# Side-chain changes in a minibinder against ribonuclease VapC

The target is ribonuclease VapC from a Gammaproteobacteria bacterium.

Target sequence: MKYMLDTNICIYAIKGGDPHLDQRLDKCETGDLVMSAITLGELETGFAKSRAPDAARQQAAAIFQAVSVAPFDEAAARAFGQVQSAAPAKRGAYDRQIAAHAISLGLPVVTNNERDFEGIPGLNVENWTTSTTTDRGADAQGNQASERPDP

Starting binder sequence: MVSYEEIKSRLPPELRQHLFFLKQKEREPEFRRFVEESLREAGEDSRRLAEAIADYLEANGYPEVARGLRSDVERAFQ

This is the structural model for those sequences.
């Protein structure tokens, strides 16, 4: 296990067509990619709300072959308490649960919006929707990368 | 030698996400044979190549991936 994908990056991977994300995914081997069970719950919620739940799940099938689901266990839960103390979220706690899960596993979080994870101590964050050659100063251009993709 | 990268490069970007887990199978003789045959039979027809890949996925234990790929083929080639 090398990388934890956040929920938004999983949605980008399901939709396809992002060349930077595709390039990074192609460098990954079996077992490199995980998602939190928290992310699985968010994805399943999105499928249930879709007008065509079975089609939405089929579109995601390749991601579930490539990305394992890590259980949100006791170590993740203890790390969540520490993260909430140091960097509390005002909106729902999904980002903080995912961050804490990644910290408990010693993994970076992969996202399309680094701002969602800003200020969380002990968390490494990577953005796979930006070029590696233009990664510095991404916040100035990241406002377009914060647009929500639809499933 | 024909590779996963050659199949990937022949497809529209929006279809490639269905295939990236097959990178790990690139060294398997059965996958290499499938790749070589599919590229030969499809020629320059990217839709035909995508359909051949979907048939392979279905026959080799990935029927849900095959269904997802086929659904996206209709959008990619309209």
């Amino acid at each position: 296990m090398k990388y934890m994908l956040d929920t938004n990056i999983c949605i980008y991977a399901i939709k396809g067509g992002d060349p930077h994300l595709d390039q990074r995914l192609d460098k990954c081997e079996t077992g490199d990619l995980v998602m939190s069970a928290i992310t699985l719950g968010e994805l399943e919620t999105g499928f249930a709300k879709s007008r065509a739940p079975d089609a939405a799940r089929q579109q995601a099938a390749a991601i579930f072959q490539a990305v394992s689901v890590a259980p949100f266990d006791e170590a993740a839960a203890r790390a969540f308490g520490q993260v909430q103390s140091a960097a509390p979220a005002k909106r729902g706690a999904y980002d903080r649960q995912i961050a804490a899960h990644a910290i408990s596993l010693g993994l970076p979080v992969v996202t399309n919006n680094e701002r969602d994870f800003e200020g969380i101590p002990g968390l490494n964050v990577e953005n796979w929707t930006t070029s590696t050659t233009t990664d510095r100063g991404a916040d100035a251009q990241g406002n377009q990368a914060s647009e929500r993709p639809d499933p | 030698m024909v590779s996963y990268e050659e199949i990937k490069s022949r497809l529209p970007p929006e279809l490639r996400q269905h295939l990236f887990f097959l990178k790990q199978k690139e060294r398997e003789p059965e996958f290499r044979r499938f790749v070589e045959e599919s590229l030969r039979e499809a020629g320059e027809d990217s839709r035909r190549l995508a359909e051949a890949i979907a048939d392979y996925l279905e026959a080799n234990g990935y029927p849900e991936v095959a269904r997802g790929l086929r659904s996206d083929v209709e959008r990619a080639f309209q």

All structures here are models, and the effects on binding are computed estimates that no experiment has tested.

## Round 1: Q24F

Q24, in the binder's second helix, lies against target E29 and T30 and hydrogen-bonds to T30. What Q24F does to predicted binding is strengthen it, and the variant becomes the baseline.

The ring gives up the hydrogen bond, keeps both neighbors and reaches target A66. Nearby, binder K23 gains a hydrogen bond to the backbone of target D26, while binder Y4 loses its bond to that residue. The added nonpolar contact probably outweighs the lost polar ones.

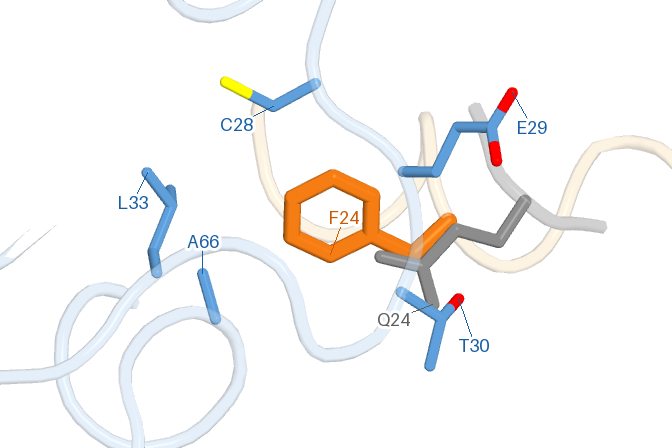
Q24F beside target E29, T30 and A66, with the old side chain gray, the new one orange and target residues blue. Only one of the repeated predictions is pictured each time, with dashes for its possible hydrogen bonds; the discussion ignores those that don't recur across predictions.

## Round 2: Y4K/F20I

Binder Y4, in the first helix, grazes target D26, while binder F20, in the second, rests on target L25 and A66. With Y4K/F20I, the binder is predicted to be far looser than the baseline.

The model finds no reliable placement for it. A short, branched isoleucine may cover the hydrophobic patch poorly, but the lysine could also be responsible.

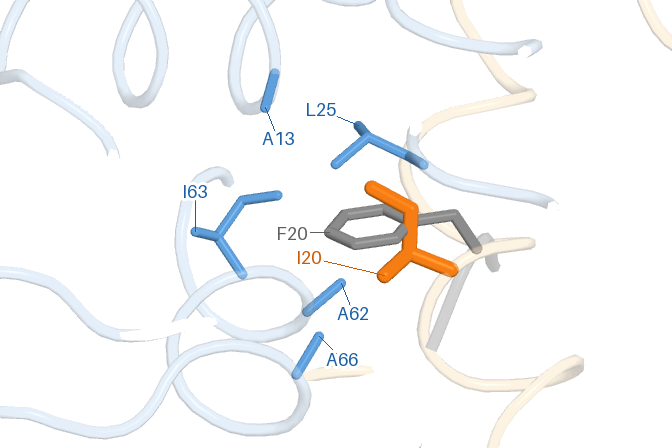
F20I near target L25, I63 and A66.

## Round 3: F20L

Binder F20, with its contacts to target L25 and A66, now changes alone. Versus the baseline, F20L is predicted to bind worse.

The binding pose is again uncertain. Leucine is hydrophobic too, so in this background the ring's size or flat shape seems to matter.

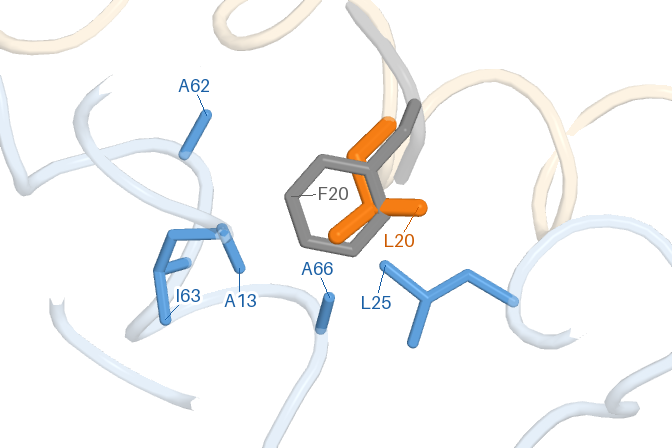
F20L near target L25, A62 and A66.

## Round 4: Q17M/F24Y

In the binder's second helix, Q17 touches target I14, and F24 spans target E29, T30 and A66. What Q17M/F24Y does to modeled binding is weaken it.

Both new residues keep those partners, although binder D72 loses a hydrogen bond to target Q59. The added hydroxyl or the missing amide may be unfavorable; the contacts do not say which.

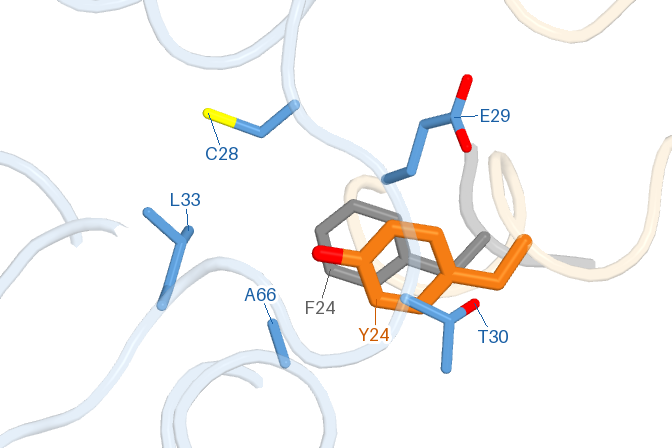
F24Y among target E29, T30 and A66.

## Round 5: F24V/E64S

Binder F24 covers target E29, T30 and A66, while binder E64, in the fifth helix, only skims target Q58 and A61. The binder carrying F24V/E64S is expected to be much looser than the baseline.

No dependable pose emerges. Valine is plausibly too short to replace the ring, though the serine's share is unknown.

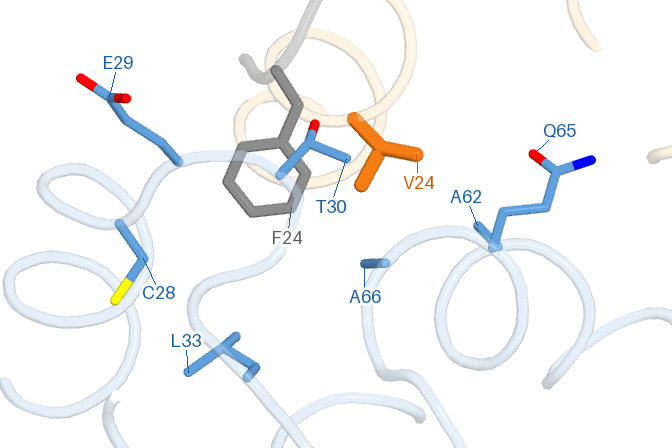
F24V near target E29, T30 and A66.

## Round 6: Y4L/F24R

This pair replaces binder Y4, marginally in touch with target D26, and binder F24, beside target E29, T30 and A66. Versus the baseline, Y4L/F24R is computed to bind far worse.

The complex cannot be modeled with confidence. Arginine might in principle pair with target E29, but its charge may be costly beside the nonpolar A66. The leucine's effect is not separable.

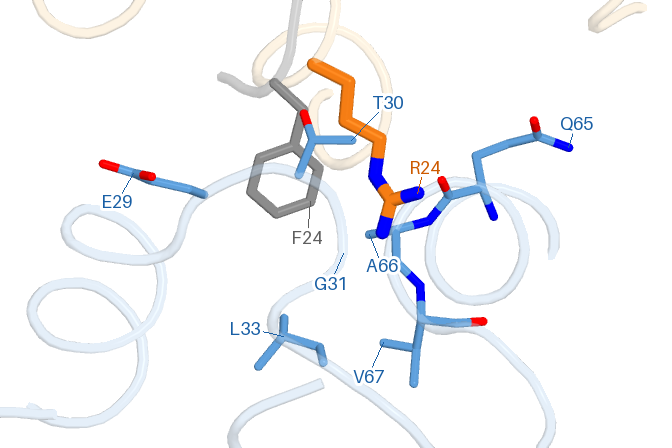
F24R near target E29, T30 and A66, with the variant superimposed on the baseline's pose.

## Round 7: F21G/K23T/G68L

Binder F21 lies across target A62, Q65 and A66, and binder K23 touches target D26 and hydrogen-bonds to its backbone. Binder G68, in the fifth helix, brushes target Q58 and Q59. What F21G/K23T/G68L does to predicted binding is weaken it severely.

The binder has no convincing pose. Each change offers a possible cause: glycine removes a broad contact and destabilizes helices, threonine lacks lysine's reach, and leucine adds bulk close to the target.

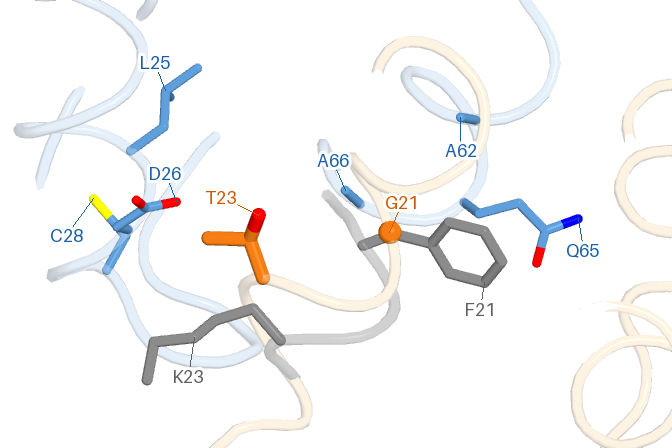
K23T and F21G near target D26, A62, Q65 and A66.

## Round 8: Y62P

Y62, in a binder loop, leans against target Q65. Y62P yields a binder predicted to be far looser than the baseline.

Its placement on the target is unresolved. Proline both removes the aromatic surface and restricts the backbone, which could disturb the loop leading into the fifth helix.

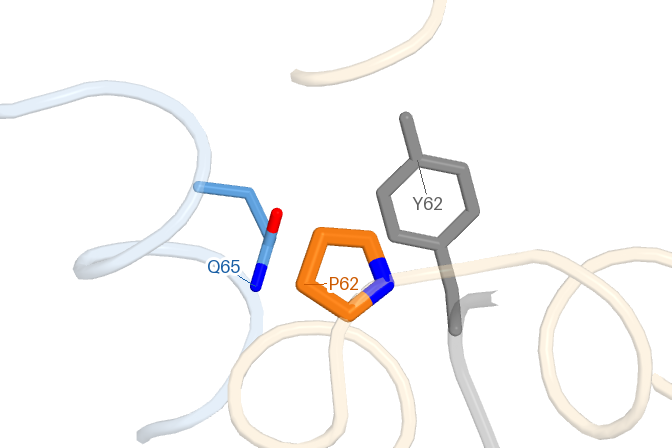
Y62P beside target Q65, with the variant overlaid on the baseline's pose.

## Round 9: R67A

R67, in the binder's fifth helix, contacts target Q58. Versus the baseline, R67A is predicted to bind better, and it is carried forward.

Alanine still touches target Q58, and binder R16 gains a salt bridge to target D22. A small, helix-favoring residue apparently supplies the contact without the cost of ordering a long, charged side chain.

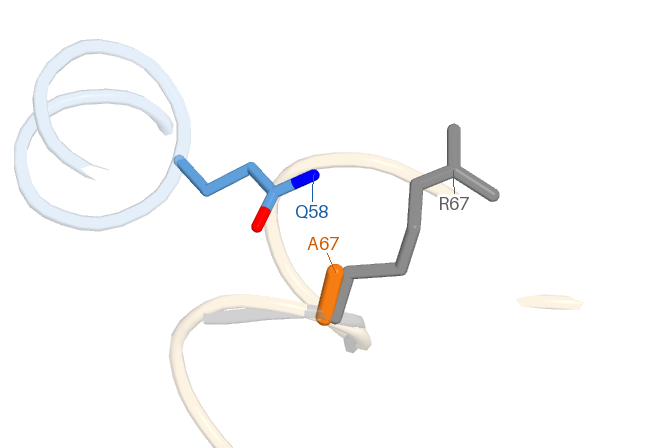
R67A next to target Q58.

## Round 10: H18Y/F24Q

Binder H18, in the second helix, sits against target Q59, and binder F24 against target E29, T30 and A66. What H18Y/F24Q does to computed binding is weaken it greatly.

Tyrosine stays on target Q59. Glutamine recovers its hydrogen bond to target T30 but loses A66, and the salt bridge from binder R16 disappears. Hydrogen bonds gained by binder Y4 and Q17 evidently do not compensate. This agrees with round 1, although the tyrosine may contribute.

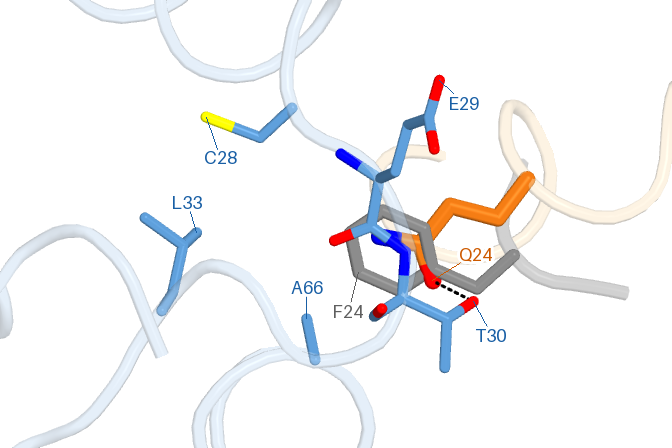
F24Q beside target E29, T30 and A66.

## Round 11: E26L

E26, in the binder's second helix, has no persistent contact with the target. The E26L binder is predicted to be much looser than the baseline.

Leucine makes no lasting contact either, but its neighbors shift. Binder Q17, H18 and F21 lose contact with target G16, Q59 and A66, respectively, while binder R27 gains a salt bridge to target E29 and binder Y4 a hydrogen bond to target D26. The glutamate may help position this helix indirectly.

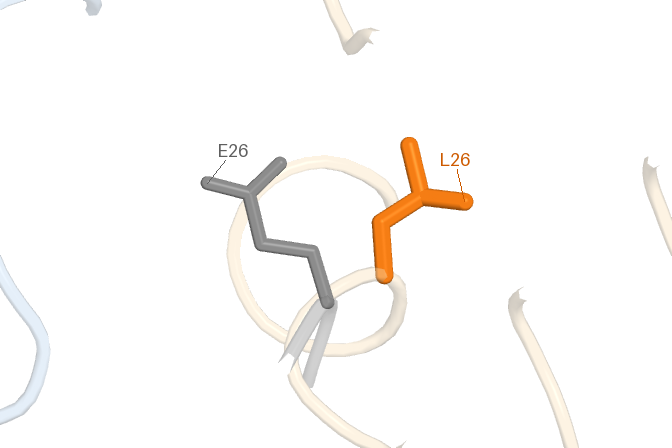
E26L, with no target residue close enough to be drawn.

## Round 12: K23W

Binder K23 runs alongside target D26 and donates a hydrogen bond to its backbone. Versus the baseline, K23W is expected to bind far worse.

No trustworthy pose is found. A slender, positive side chain probably suits this acidic stretch of the target better than a bulky, neutral ring.

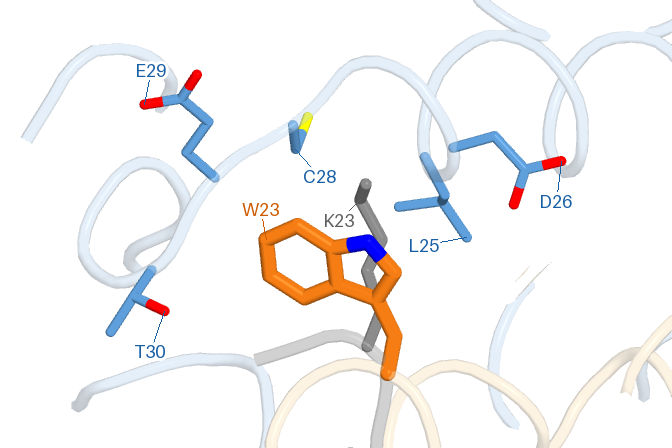
K23W near target D26, C28 and E29, with the variant placed on the baseline's pose.

## Round 13: E14G/A52L/D72S

Binder E14 and A52, in the second and fourth helices, make no regular contact with the target. Binder D72, in the fifth, hydrogen-bonds to target Q59. What E14G/A52L/D72S does to predicted binding is strengthen it, so all three changes enter the baseline.

Glycine and leucine remain off the interface. Serine only grazes target Q59, and binder R75 takes over the hydrogen bond, while binder R16 loses its salt bridge. Shedding acidic residues might help against an acidic site, but no single change can be credited.

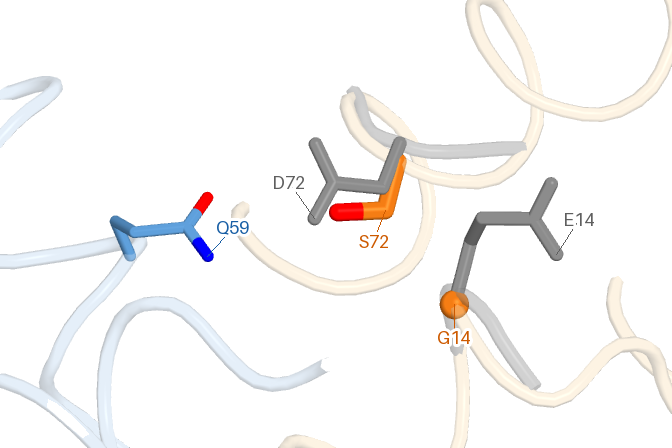
D72S and E14G, with target Q59.

## Round 14: V2P/E74R

Neither V2, at the binder's N-terminus, nor E74, in its fifth helix, maintains contact with the target. With V2P/E74R, the modeled binder is tighter than the baseline and replaces it.

The new residues also stay clear of the target, so contacts do not explain the gain. A stiffer terminus or a more positive net charge could contribute.

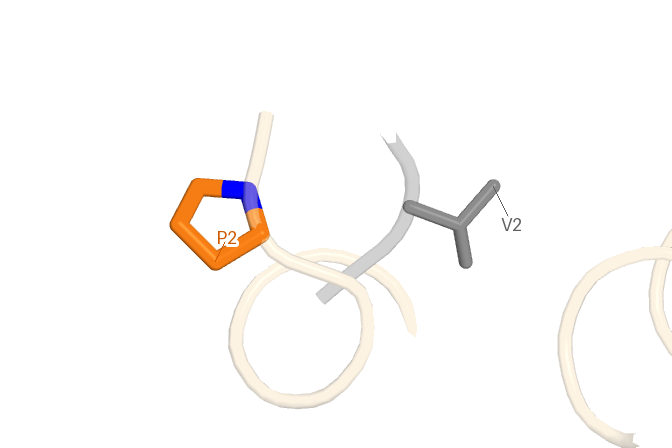
V2P, with the previous binder overlaid on the new pose and no target residue near enough to be drawn.

## Round 15: H18F

Binder H18 rests against target Q59. Versus the baseline, H18F is predicted to bind worse.

Phenylalanine keeps that contact, but binder Q17 no longer lies against target K15. A larger, nonpolar ring may suit the glutamine less well and nudge the helix.

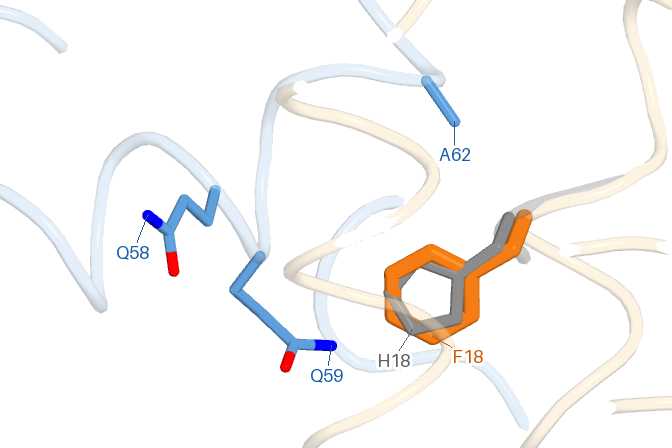
H18F near target Q58, Q59 and A62.

## Round 16: H18Y

Binder H18, the neighbor of target Q59, is now exchanged for tyrosine. What H18Y does to modeled binding is weaken it.

The contact with target Q59 persists, binder K8 settles against target D26, and binder Q17 gains a hydrogen bond to the backbone of target I14. These additions do not explain the decline. As neither larger ring helps on its own, histidine's compactness may be its advantage.

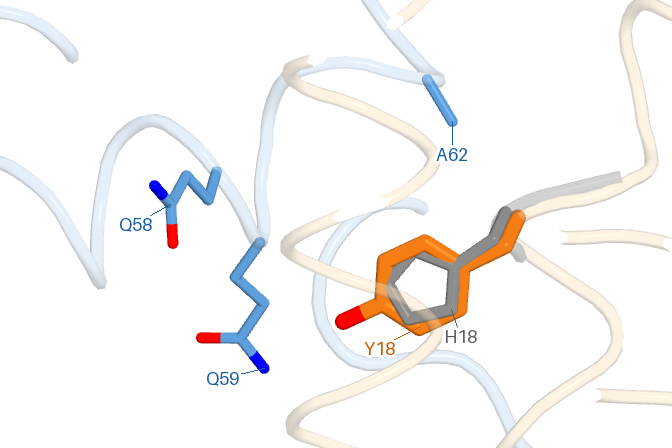
H18Y near target Q58, Q59 and A62.

## Round 17: K8M/F24L

K8, in the binder's first helix, forms a salt bridge with target D26, and binder F24 covers target E29, T30 and A66. K8M/F24L gives a binder predicted to be far looser than the baseline.

Methionine cannot form the salt bridge and loses steady contact. Leucine retains target E29 and A66 but engages T30 through a backbone hydrogen bond instead, and binder K23 loses its bond to the backbone of target C28. Lost charge pairing and reduced ring coverage may both count.

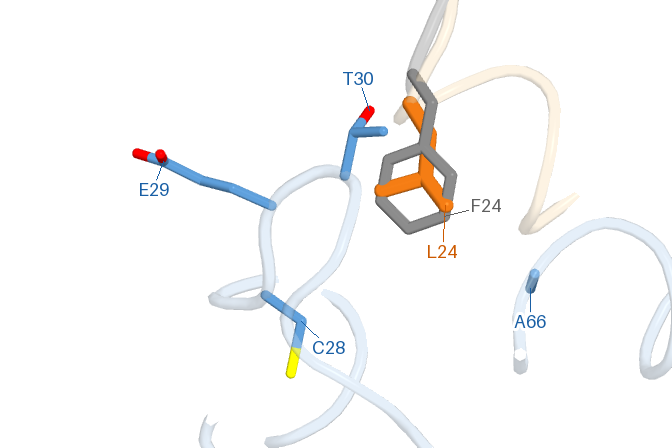
F24L among target C28, E29, T30 and A66.

## Round 18: S9A/H18Y/F20L

Binder S9, in the first helix, is off the interface. Binder H18 touches target Q59, and binder F20 meets target L25, L33 and A66. Versus the baseline, S9A/H18Y/F20L is predicted to bind about equally well, and the baseline stands.

Alanine remains uninvolved, leucine keeps the ring's partners, and tyrosine moves to target A62. Binder F24 reaches target C28 and binder R27 hydrogen-bonds to target T30, while binder Q17, F21 and K23 each lose an interaction. H18Y and F20L were each unfavorable alone, so their effects appear to depend on the surrounding sequence.

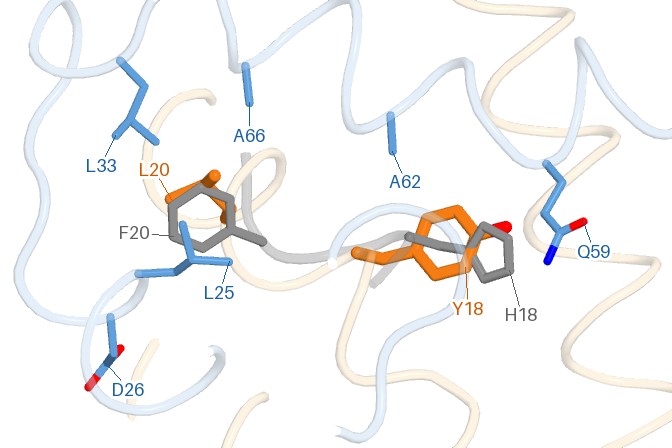
F20L and H18Y near target L25, L33, Q59, A62 and A66.

## What VapC asks of a binder

The best design comes from round 14 and combines V2P/E14G/Q24F/A52L/R67A/D72S/E74R. It has a confidently modeled interface and is predicted to bind far better than the starting binder.

Final binder sequence: MPSYEEIKSRLPPGLRQHLFFLKFKEREPEFRRFVEESLREAGEDSRRLAELIADYLEANGYPEVAAGLRSSVRRAFQ

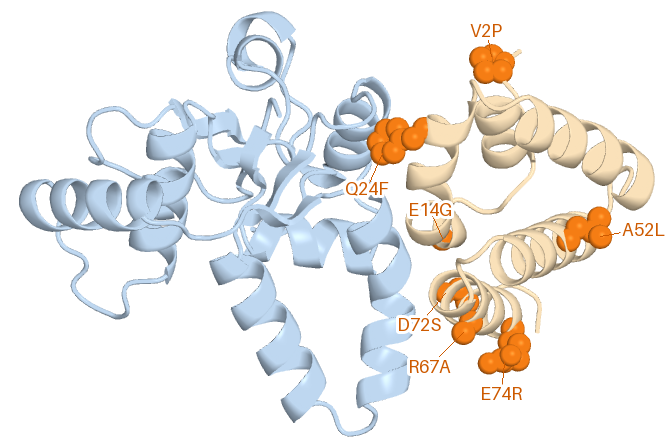
The final complex, with the target pale blue, the binder pale orange and the side chains that differ from the start as orange spheres.

The predictions favor a hydrophobic center in which binder F20, F21 and F24 gather around target A66 and extend to target L25, L33, A62 and T30. Phenylalanine is the best-supported choice at binder position 24, while position 20 accepts leucine in one combination. Binder Y62 and V65 continue the contact over target Q65, A61 and A62.

Around this center, the models favor binder K8 and K23 at target D26, and binder Q17 against target K15 and G16. Near target Q58 and Q59, they favor an alanine at binder position 67 and a histidine at 18, with binder R75 supplying a hydrogen bond.

The predictions argue against trading the central rings for short or polar residues, and against tryptophan at binder position 23, proline at 62 or leucine at 26. Added hydrogen bonds do not reliably improve predicted binding, and residues that never touch the target can still shift it substantially.